Q: The target is a glyoxalase/bleomycin resistance/extradiol dioxygenase family protein, or possibly one domain of it: MSQQIFVNLPVRDLQKSIAFFTQLGFSFNPQFTDDTATCMIVGENIFVMLLTEAKFRSFSPNEICDARKSTEVLVCLSMETRARVDEMVNAAVAAGGNTYKPPMDLGFMYGHGFQDPDGHVWELVYMDVAAMQAGQ

The starting design is a 64-residue minibinder: RSAEERRRAEERAIAIALGVLNRIGWAMYDEWRRNGGKDMSKEELVEIAKRFYLALLREARRLL

Predicted structure:
Amino acid sequence: MSQQIFVNLPVRDLQKSIAFFTQLGFSFNPQFTDDTATCMIVGENIFVMLLTEAKFRSFSPNEICDARKSTEVLVCLSMETRARVDEMVNAAVAAGGNTYKPPMDLGFMYGHGFQDPDGHVWELVYMDVAAMQAGQ
Amino acid sequence: RSAEERRRAEERAIAIALGVLNRIGWAMYDEWRRNGGKDMSKEELVEIAKRFYLALLREARRLL
């Protein structure tokens, strides 16, 4: 069985976060969704659990990080195309998120990012692996 | 090594190179932008990044 990852993130307003990530094109597993938590499907074997602050705090011995003021983690997703990077960032801004620096454009590699409503940092990267291998 | 094992090793090598270059690529690009592009052209920066990726991939392949 391939290993899976479940990244748990605290959110201030679960329904607002669900709406935000829905606008970006993510879906959720309804069997793991209630008024305190949801399971966002990011990819095969890749999941992000969005938890109310109270629920998240119940699992942690420490205070919750305010991601609008402090950053501990950068979540980076590989994207299939340059256009998909731009589409997701534009959707995030339209949904009420924000960018925090201009895109990185190295031609064969393209990256950008956004912050979600709680300030979590999401990086998106495209790399033209086929073009690099074809030039060998 | 079987064909399947070689394919999986190649996939892992590419993933390693991508993950490392994501960190280095951002660092290189941000530094270049912060300096107003004075140290080199964007084309020169891209070429350096390509060489770094290929070196990382070669090393990952050798080890896997």
């Amino acid at each position: 069985m391939s290993q899976q990852i479940f990244v748990n993130l605290p959110v201030r307003d679960l329904q607002k976060s669900i709406a935000f990530f829905t606008q970006l094109g993510f879906s959720f597993n309804p069997q793991f969704t209630d008024d305190t938590a949801t399971c966002m499907i990011v990819g095969e074997n890749i999941f992000v659990m969005l938890l109310t602050e109270a629920k998240f705090r119940s699992f942690s011995p420490n205070e919750i990080c305010d991601a609008r003021k402090s950053t501990e983690v950068l979540v980076c997703l590989s994207m299939e195309t340059r256009a998909r990077v731009d589409e997701m960032v534009n959707a995030a801004v339209a949904a009420g998120g924000n960018t925090y620096k201009p895109p990185m454009d190295l031609g064969f590699m393209y990256g950008h990012g956004f912050q979600d409503p709680d300030g979590h940092v999401w990086e998106l990267v495209y790399m033209d692996v086929a073009a690099m291998q074809a030039g060998q | 090594r079987s064909a399947e094992e070689r394919r999986r090793a190649e996939e892992r090598a590419i993933a390693i190179a991508l993950g490392v270059l994501n960190r280095i690529g951002w660092a290189m690009y941000d530094e270049w932008r912060r300096n107003g592009g004075k140290d080199m052209s964007k084309e020169e920066l891209v070429e350096i990044a390509k060489r770094f990726y290929l070196a990382l991939l070669r090393e990952a392949r050798r080890l896997l």

How does it sit on the target?

A: The structures and binding effects are all computed, not measured, and may be mistaken. The binder uses two helices. On the first, Leu18 and Leu21 meet the target's Met127, Trp26 lies against its Lys101, Pro103 and Met104, and Arg23 and Asp30 form salt bridges with its Glu123 and Lys101. The second covers the target's Leu106, Phe108 and Met132, while binder Lys42 pairs with target Asp105. Each mutant is compared with the reference, meaning the best design so far.

Q: So if I change leucine 18 to methionine, does binding go down?

A: No, predicted binding goes up sharply, and this becomes the reference. Both side chains rest on target Met127 from the first helix. Elsewhere, binder Tyr53 gains target Phe108 as Val46 loses it, and Asn22 leaves target Met109. Flexible, unbranched methionine may fit this greasy surface better, though the contacts hardly explain so large a gain.

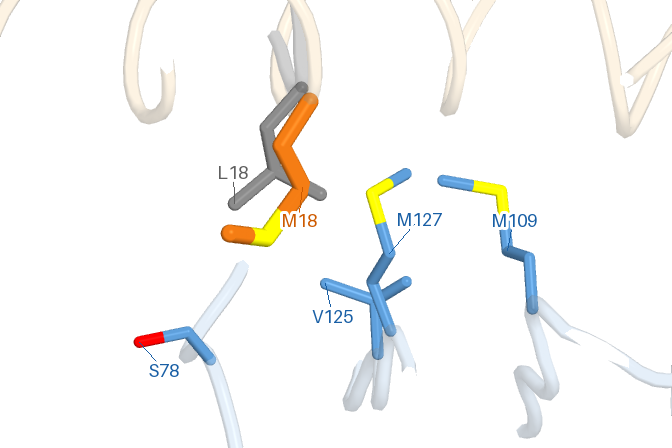
Leucine 18 to methionine, with the old side chain gray, the new one orange, and target Ser78, Met109, Val125 and Met127 blue. Dashes in these pictures mark polar contacts in a single prediction; a bond that most other predictions lack is treated as absent in the text.

Q: After leucine 57 to asparagine, does the binder attach better?

A: No, it is predicted to attach less well. Leu57, on the second helix, has no stable target contact, and asparagine only grazes target Gln136. Asparagine is a poorer helix former, which may be the cost.

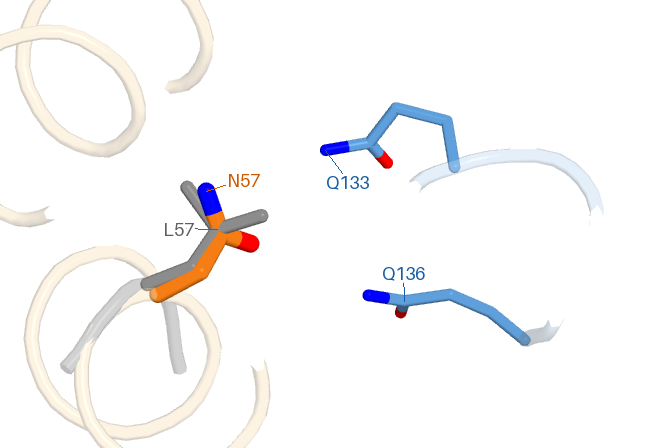
Leucine 57 to asparagine, near target Gln133 and Gln136.

Q: Are asparagine 22 to histidine, valine 46 to isoleucine and leucine 54 to tryptophan together likely to strengthen binding?

A: Yes, the prediction improves, and all three enter the reference. Asn22 hydrogen-bonds to target Glu123 and touches Val125; histidine gives up the bond but lies against both, plus Cys76 and Met109. Ile46 keeps target Leu106 and adds Phe108, while Trp54 keeps target Met132 and adds Gly135. The larger side chains plausibly cover more surface, but this mutant alone cannot assign the credit.

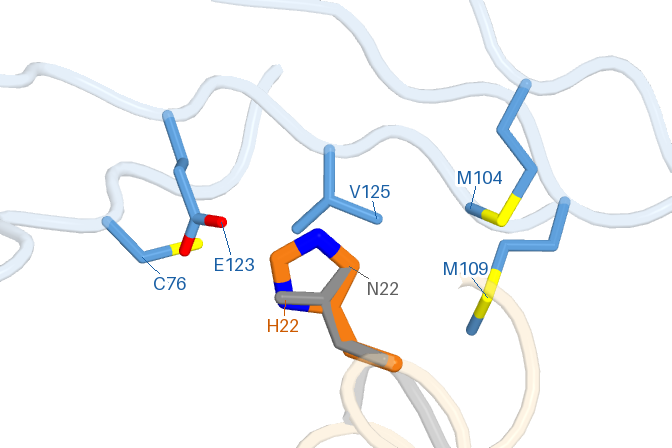
Asparagine 22 to histidine, among target Cys76, Met109, Glu123 and Val125.

Q: Does leucine 21 to glutamate cost us anything?

A: Yes, a great deal of predicted binding. Leu21 sits on the target's Phe108 and Met109. Glutamate trades Phe108 for Met127, and the binder's nearby His22 and Trp26 lose contacts too. Burying a charge in this hydrophobic patch is probably expensive.

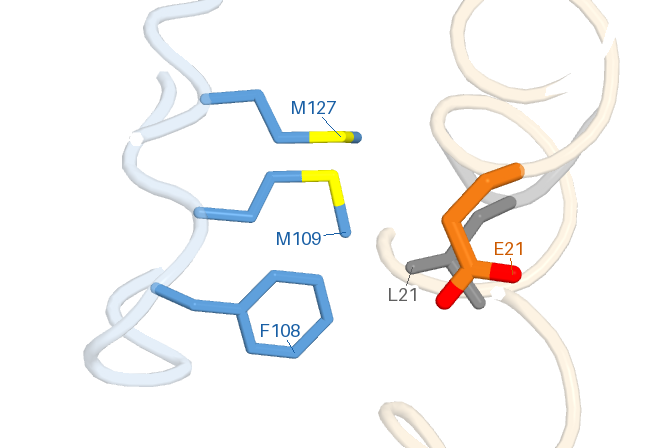
Leucine 21 to glutamate, beside target Phe108, Met109 and Met127.

Q: Does the mutant taking isoleucine 46 back to valine bind less well than the reference?

A: No, about as well in the model, and Ile46 stays. Both residues reach target Leu106 and Phe108 here, so the extra carbon seems dispensable. That suggests the earlier gain comes from binder His22, Trp54 or both.

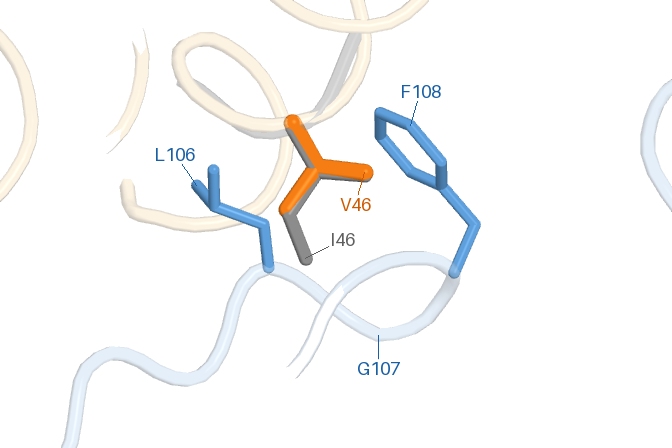
Isoleucine 46 to valine, against target Leu106, Gly107 and Phe108.

Q: If I swap arginine 33 to tyrosine, does binding drop?

A: Yes, it is predicted to drop steeply. Either residue touches Pro102 in a target loop, but along the first helix His22 loses target Met109 and Glu123, and Trp26 loses Pro103. The ring may shift how the helix sits; the local contact does not explain the loss.

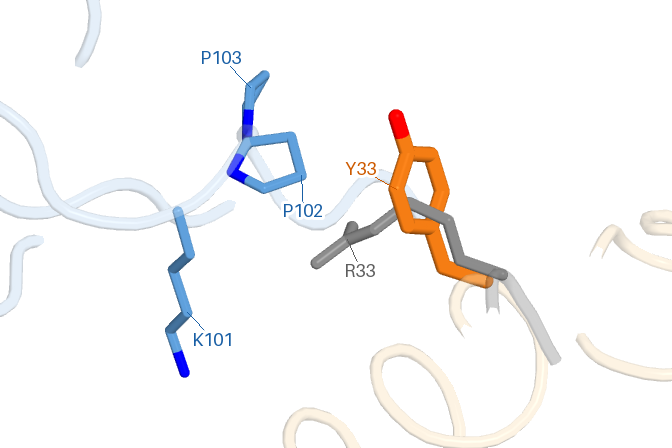
Arginine 33 to tyrosine, by target Lys101, Pro102 and Pro103.

Q: With tryptophan 26 to tyrosine, lysine 42 to glutamate and alanine 49 to isoleucine, does it attach better than before?

A: No, the predicted attachment is far weaker. Tyr26 keeps target Met104 and hydrogen-bonds to the Gly111 backbone, but lets go of Lys101 and Pro103. Glu42 loses the salt bridge and backbone hydrogen bond to target Asp105, bringing like charges together. Ile49 touches target Leu106 and Phe108, as alanine does. Any of the three could contribute.

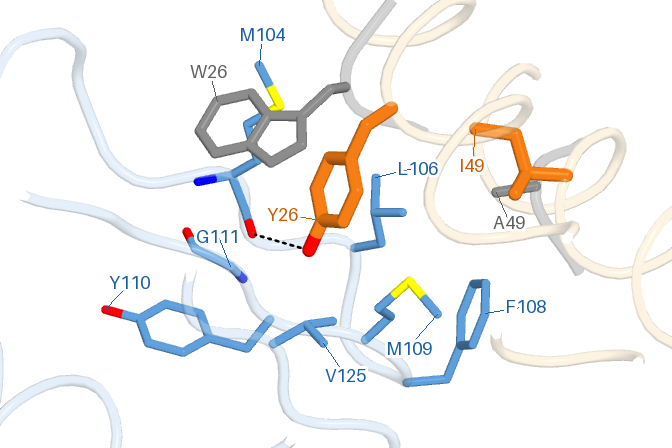
Tryptophan 26 to tyrosine and alanine 49 to isoleucine, with target Met104, Leu106, Phe108 and Gly111.

Q: Is tryptophan 26 to glutamine likely to strengthen binding?

A: No, it is expected to weaken it greatly. Tryptophan spans the target's Lys101, Pro103, Met104 and Gly111, whereas this mutant cannot be placed reliably, so its contacts are unknown. A smaller, polar side chain probably cannot replace that broad ring.

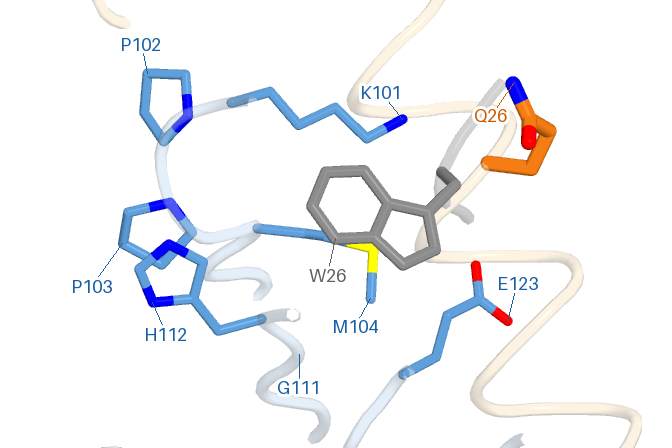
Tryptophan 26 to glutamine, overlaid on the reference pose near target Lys101, Pro103, Met104 and Gly111.

Q: Is there a cost to changing tyrosine 53 to glutamine?

A: Yes, a large predicted one. From the second helix, Tyr53 lies on target Met127 and Met132. Glutamine keeps Met132 but exchanges Met127 for Phe108, which binder Leu21 loses. Aromatic rings pair well with methionine, and an amide is likely a poor substitute.

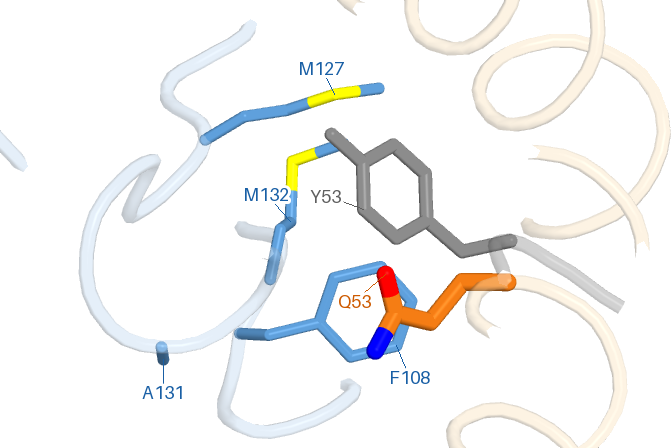
Tyrosine 53 to glutamine, with target Phe108, Met127 and Met132.

Q: Does a mutant with arginine 23 to lysine, tyrosine 29 to asparagine and aspartate 30 to serine bind less well?

A: Yes, far less well by prediction, and its placement is uncertain. In the reference, Arg23 and Asp30 pair with target Glu123 and Lys101, and Tyr29 lines the target loop from Met104 to Leu106. Removing a ring and a charge together may strip the first helix of support, though no single swap can be blamed.

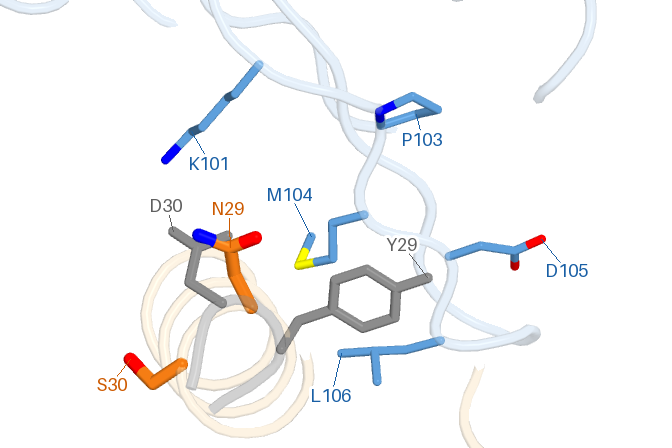
Tyrosine 29 to asparagine and aspartate 30 to serine, overlaid on the reference pose by target Lys101, Met104, Asp105 and Leu106.

Q: If I introduce histidine 22 to methionine, tryptophan 26 to methionine and lysine 42 to histidine, does binding go down?

A: Yes, modelled binding falls. Met22 retains target Cys76 and Val125 but not Met109 or Glu123. Met26 holds target Met104 and picks up Glu123, losing the rest of tryptophan's footprint. His42 keeps the backbone hydrogen bond to target Asp105 without the salt bridge. Contact thins at all three sites, and their effects cannot be separated.

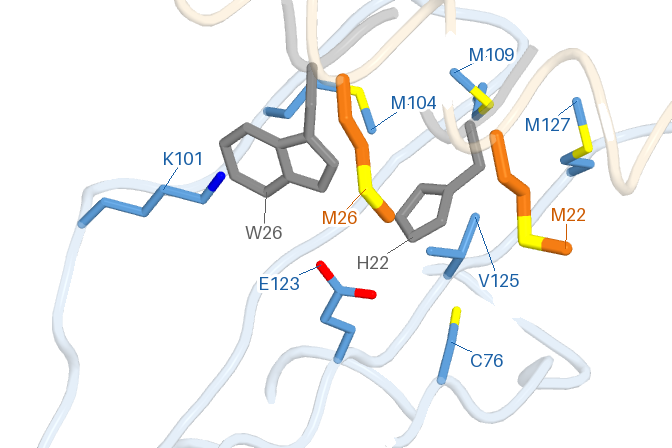
Tryptophan 26 and histidine 22 each to methionine, with target Cys76, Met104, Glu123 and Val125.

Q: Does the binder attach better after isoleucine 46 to lysine?

A: No, it attaches less well in the prediction. Lysine keeps target Leu106 but touches Gly107 instead of Phe108, and binder Lys42 loses its hydrogen bond to the target's Asp105 backbone. Since valine and isoleucine both serve, this spot seems to prefer a compact hydrophobic residue.

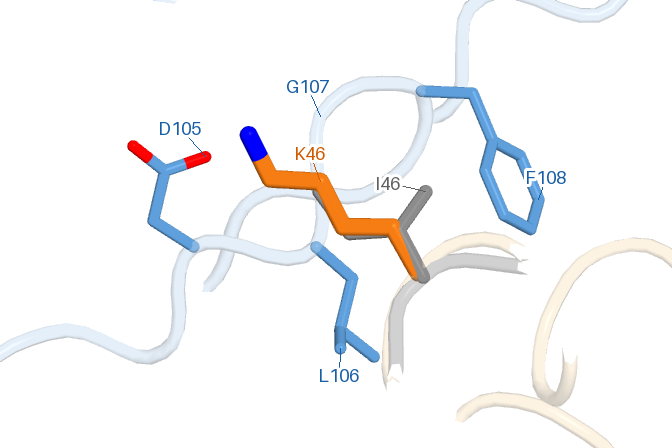
Isoleucine 46 to lysine, along target Asp105, Leu106, Gly107 and Phe108.

Q: Is isoleucine 48 to glutamate likely to strengthen binding?

A: Yes, that is the prediction, and Glu48 joins the reference. Neither residue makes lasting contact with the target, so the contacts offer no explanation. Glutamate might simply suit this part of the second helix in a binder rich in arginine and lysine.

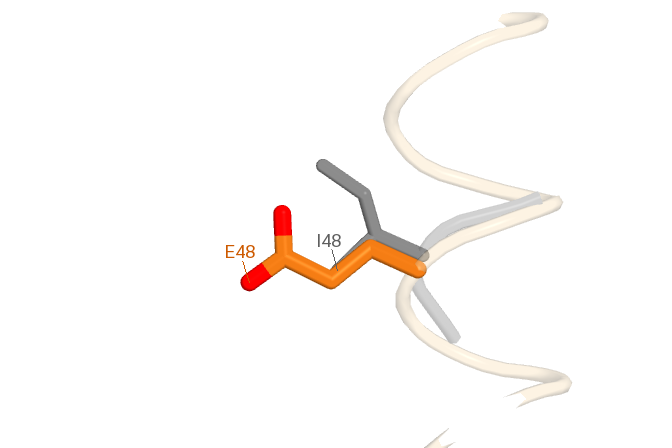
Isoleucine 48 to glutamate, with no target residue near enough to show.

Q: Does alanine 49 to tyrosine cost any binding?

A: Yes, the computed loss is large. Alanine tucks against target Leu106 and Phe108. Tyrosine keeps Leu106 and reaches Met109 and Met132, but both it and binder Leu21 lose Phe108. The ring probably crowds a snug site, so reaching more residues need not mean a better fit.

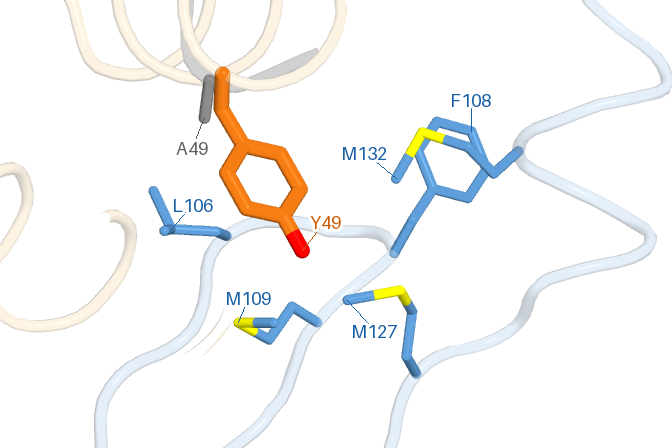
Alanine 49 to tyrosine, among target Leu106, Phe108, Met109 and Met132.

Q: Does the methionine 18 to lysine mutant bind less well than the reference?

A: Yes, less well in the model. Lysine still touches target Met127, but carries a charge to a nonpolar surface. Taken with leucine's result, this suggests the site likes a chain that is both unbranched and hydrophobic.

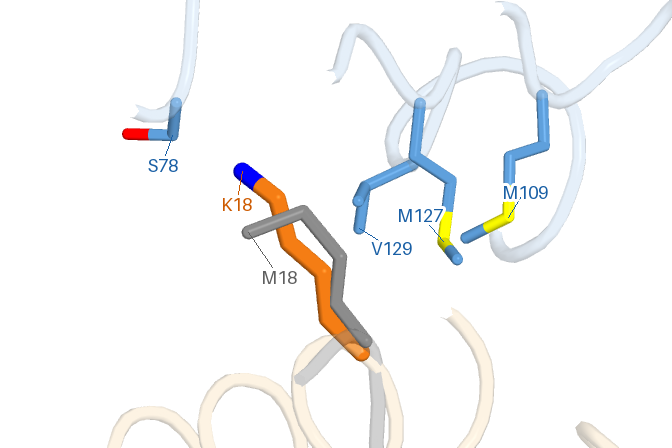
Methionine 18 to lysine, near target Met109, Met127 and Val129.

Q: And if I change arginine 33 to phenylalanine, does binding fall?

A: Yes, predicted binding falls sharply. In this reference, Arg33 touches target Pro102 and hydrogen-bonds to the Pro103 backbone; phenylalanine keeps only Pro102. Tyrosine also fares badly, against a reference lacking that bond, so arginine's charge or flexibility may matter as well.

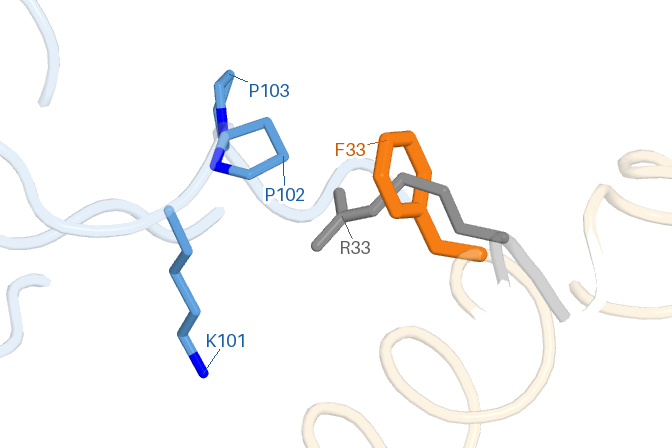
Arginine 33 to phenylalanine, by target Lys101, Pro102 and Pro103.

Q: After arginine 23 to tyrosine, does it attach better?

A: No, it is expected to attach less well. Arg23 forms a salt bridge with Glu123 on a target strand, while tyrosine finds no stable partner. Losing that charge pair is the likely cause.

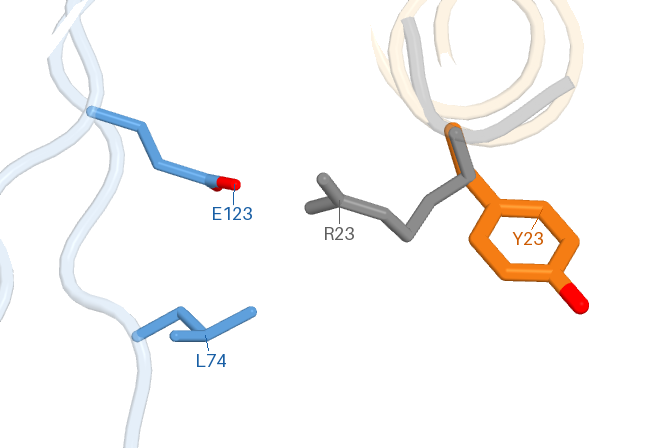
Arginine 23 to tyrosine, near target Leu74 and Glu123.

Q: Which design comes out best overall?

A: The one carrying leucine 18 to methionine, asparagine 22 to histidine, valine 46 to isoleucine, isoleucine 48 to glutamate and leucine 54 to tryptophan. It is predicted to bind far better than the start, with a confidently modelled interface. Its sequence is: RSAEERRRAEERAIAIAMGVLHRIGWAMYDEWRRNGGKDMSKEELIEEAKRFYWALLREARRLL

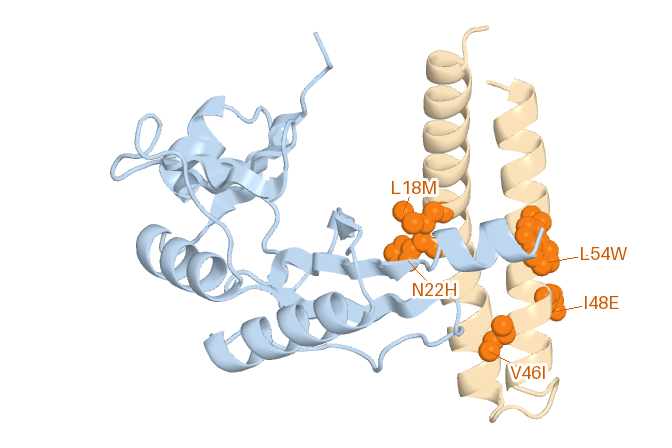
The final complex, with the target pale blue, the binder pale orange and side chains that differ from the start as orange spheres.

Q: What does this target want from a binder?

A: The predictions favor close hydrophobic cover of the target's Leu106, Phe108, Met109, Met127 and Met132. On the binder, that means methionine at 18, leucine at 21, isoleucine or valine at 46, a small alanine at 49 and tyrosine at 53. His22 and Trp54 are favored as a pair, and Glu48 helps without a steady contact.

Along the target loop from Lys101 to Asp105, they favor the binder's broad Trp26 and long, charged Arg33, and beside target Glu123 they favor Arg23. Binder Tyr29, Asp30 and Lys42 also look worth keeping, though they change only alongside other swaps. The predictions argue against charges at 18, 21 or 46, glutamine in place of the rings at 26 or 53, a bulky ring at 49, aromatics at 23 or 33, and asparagine at 57.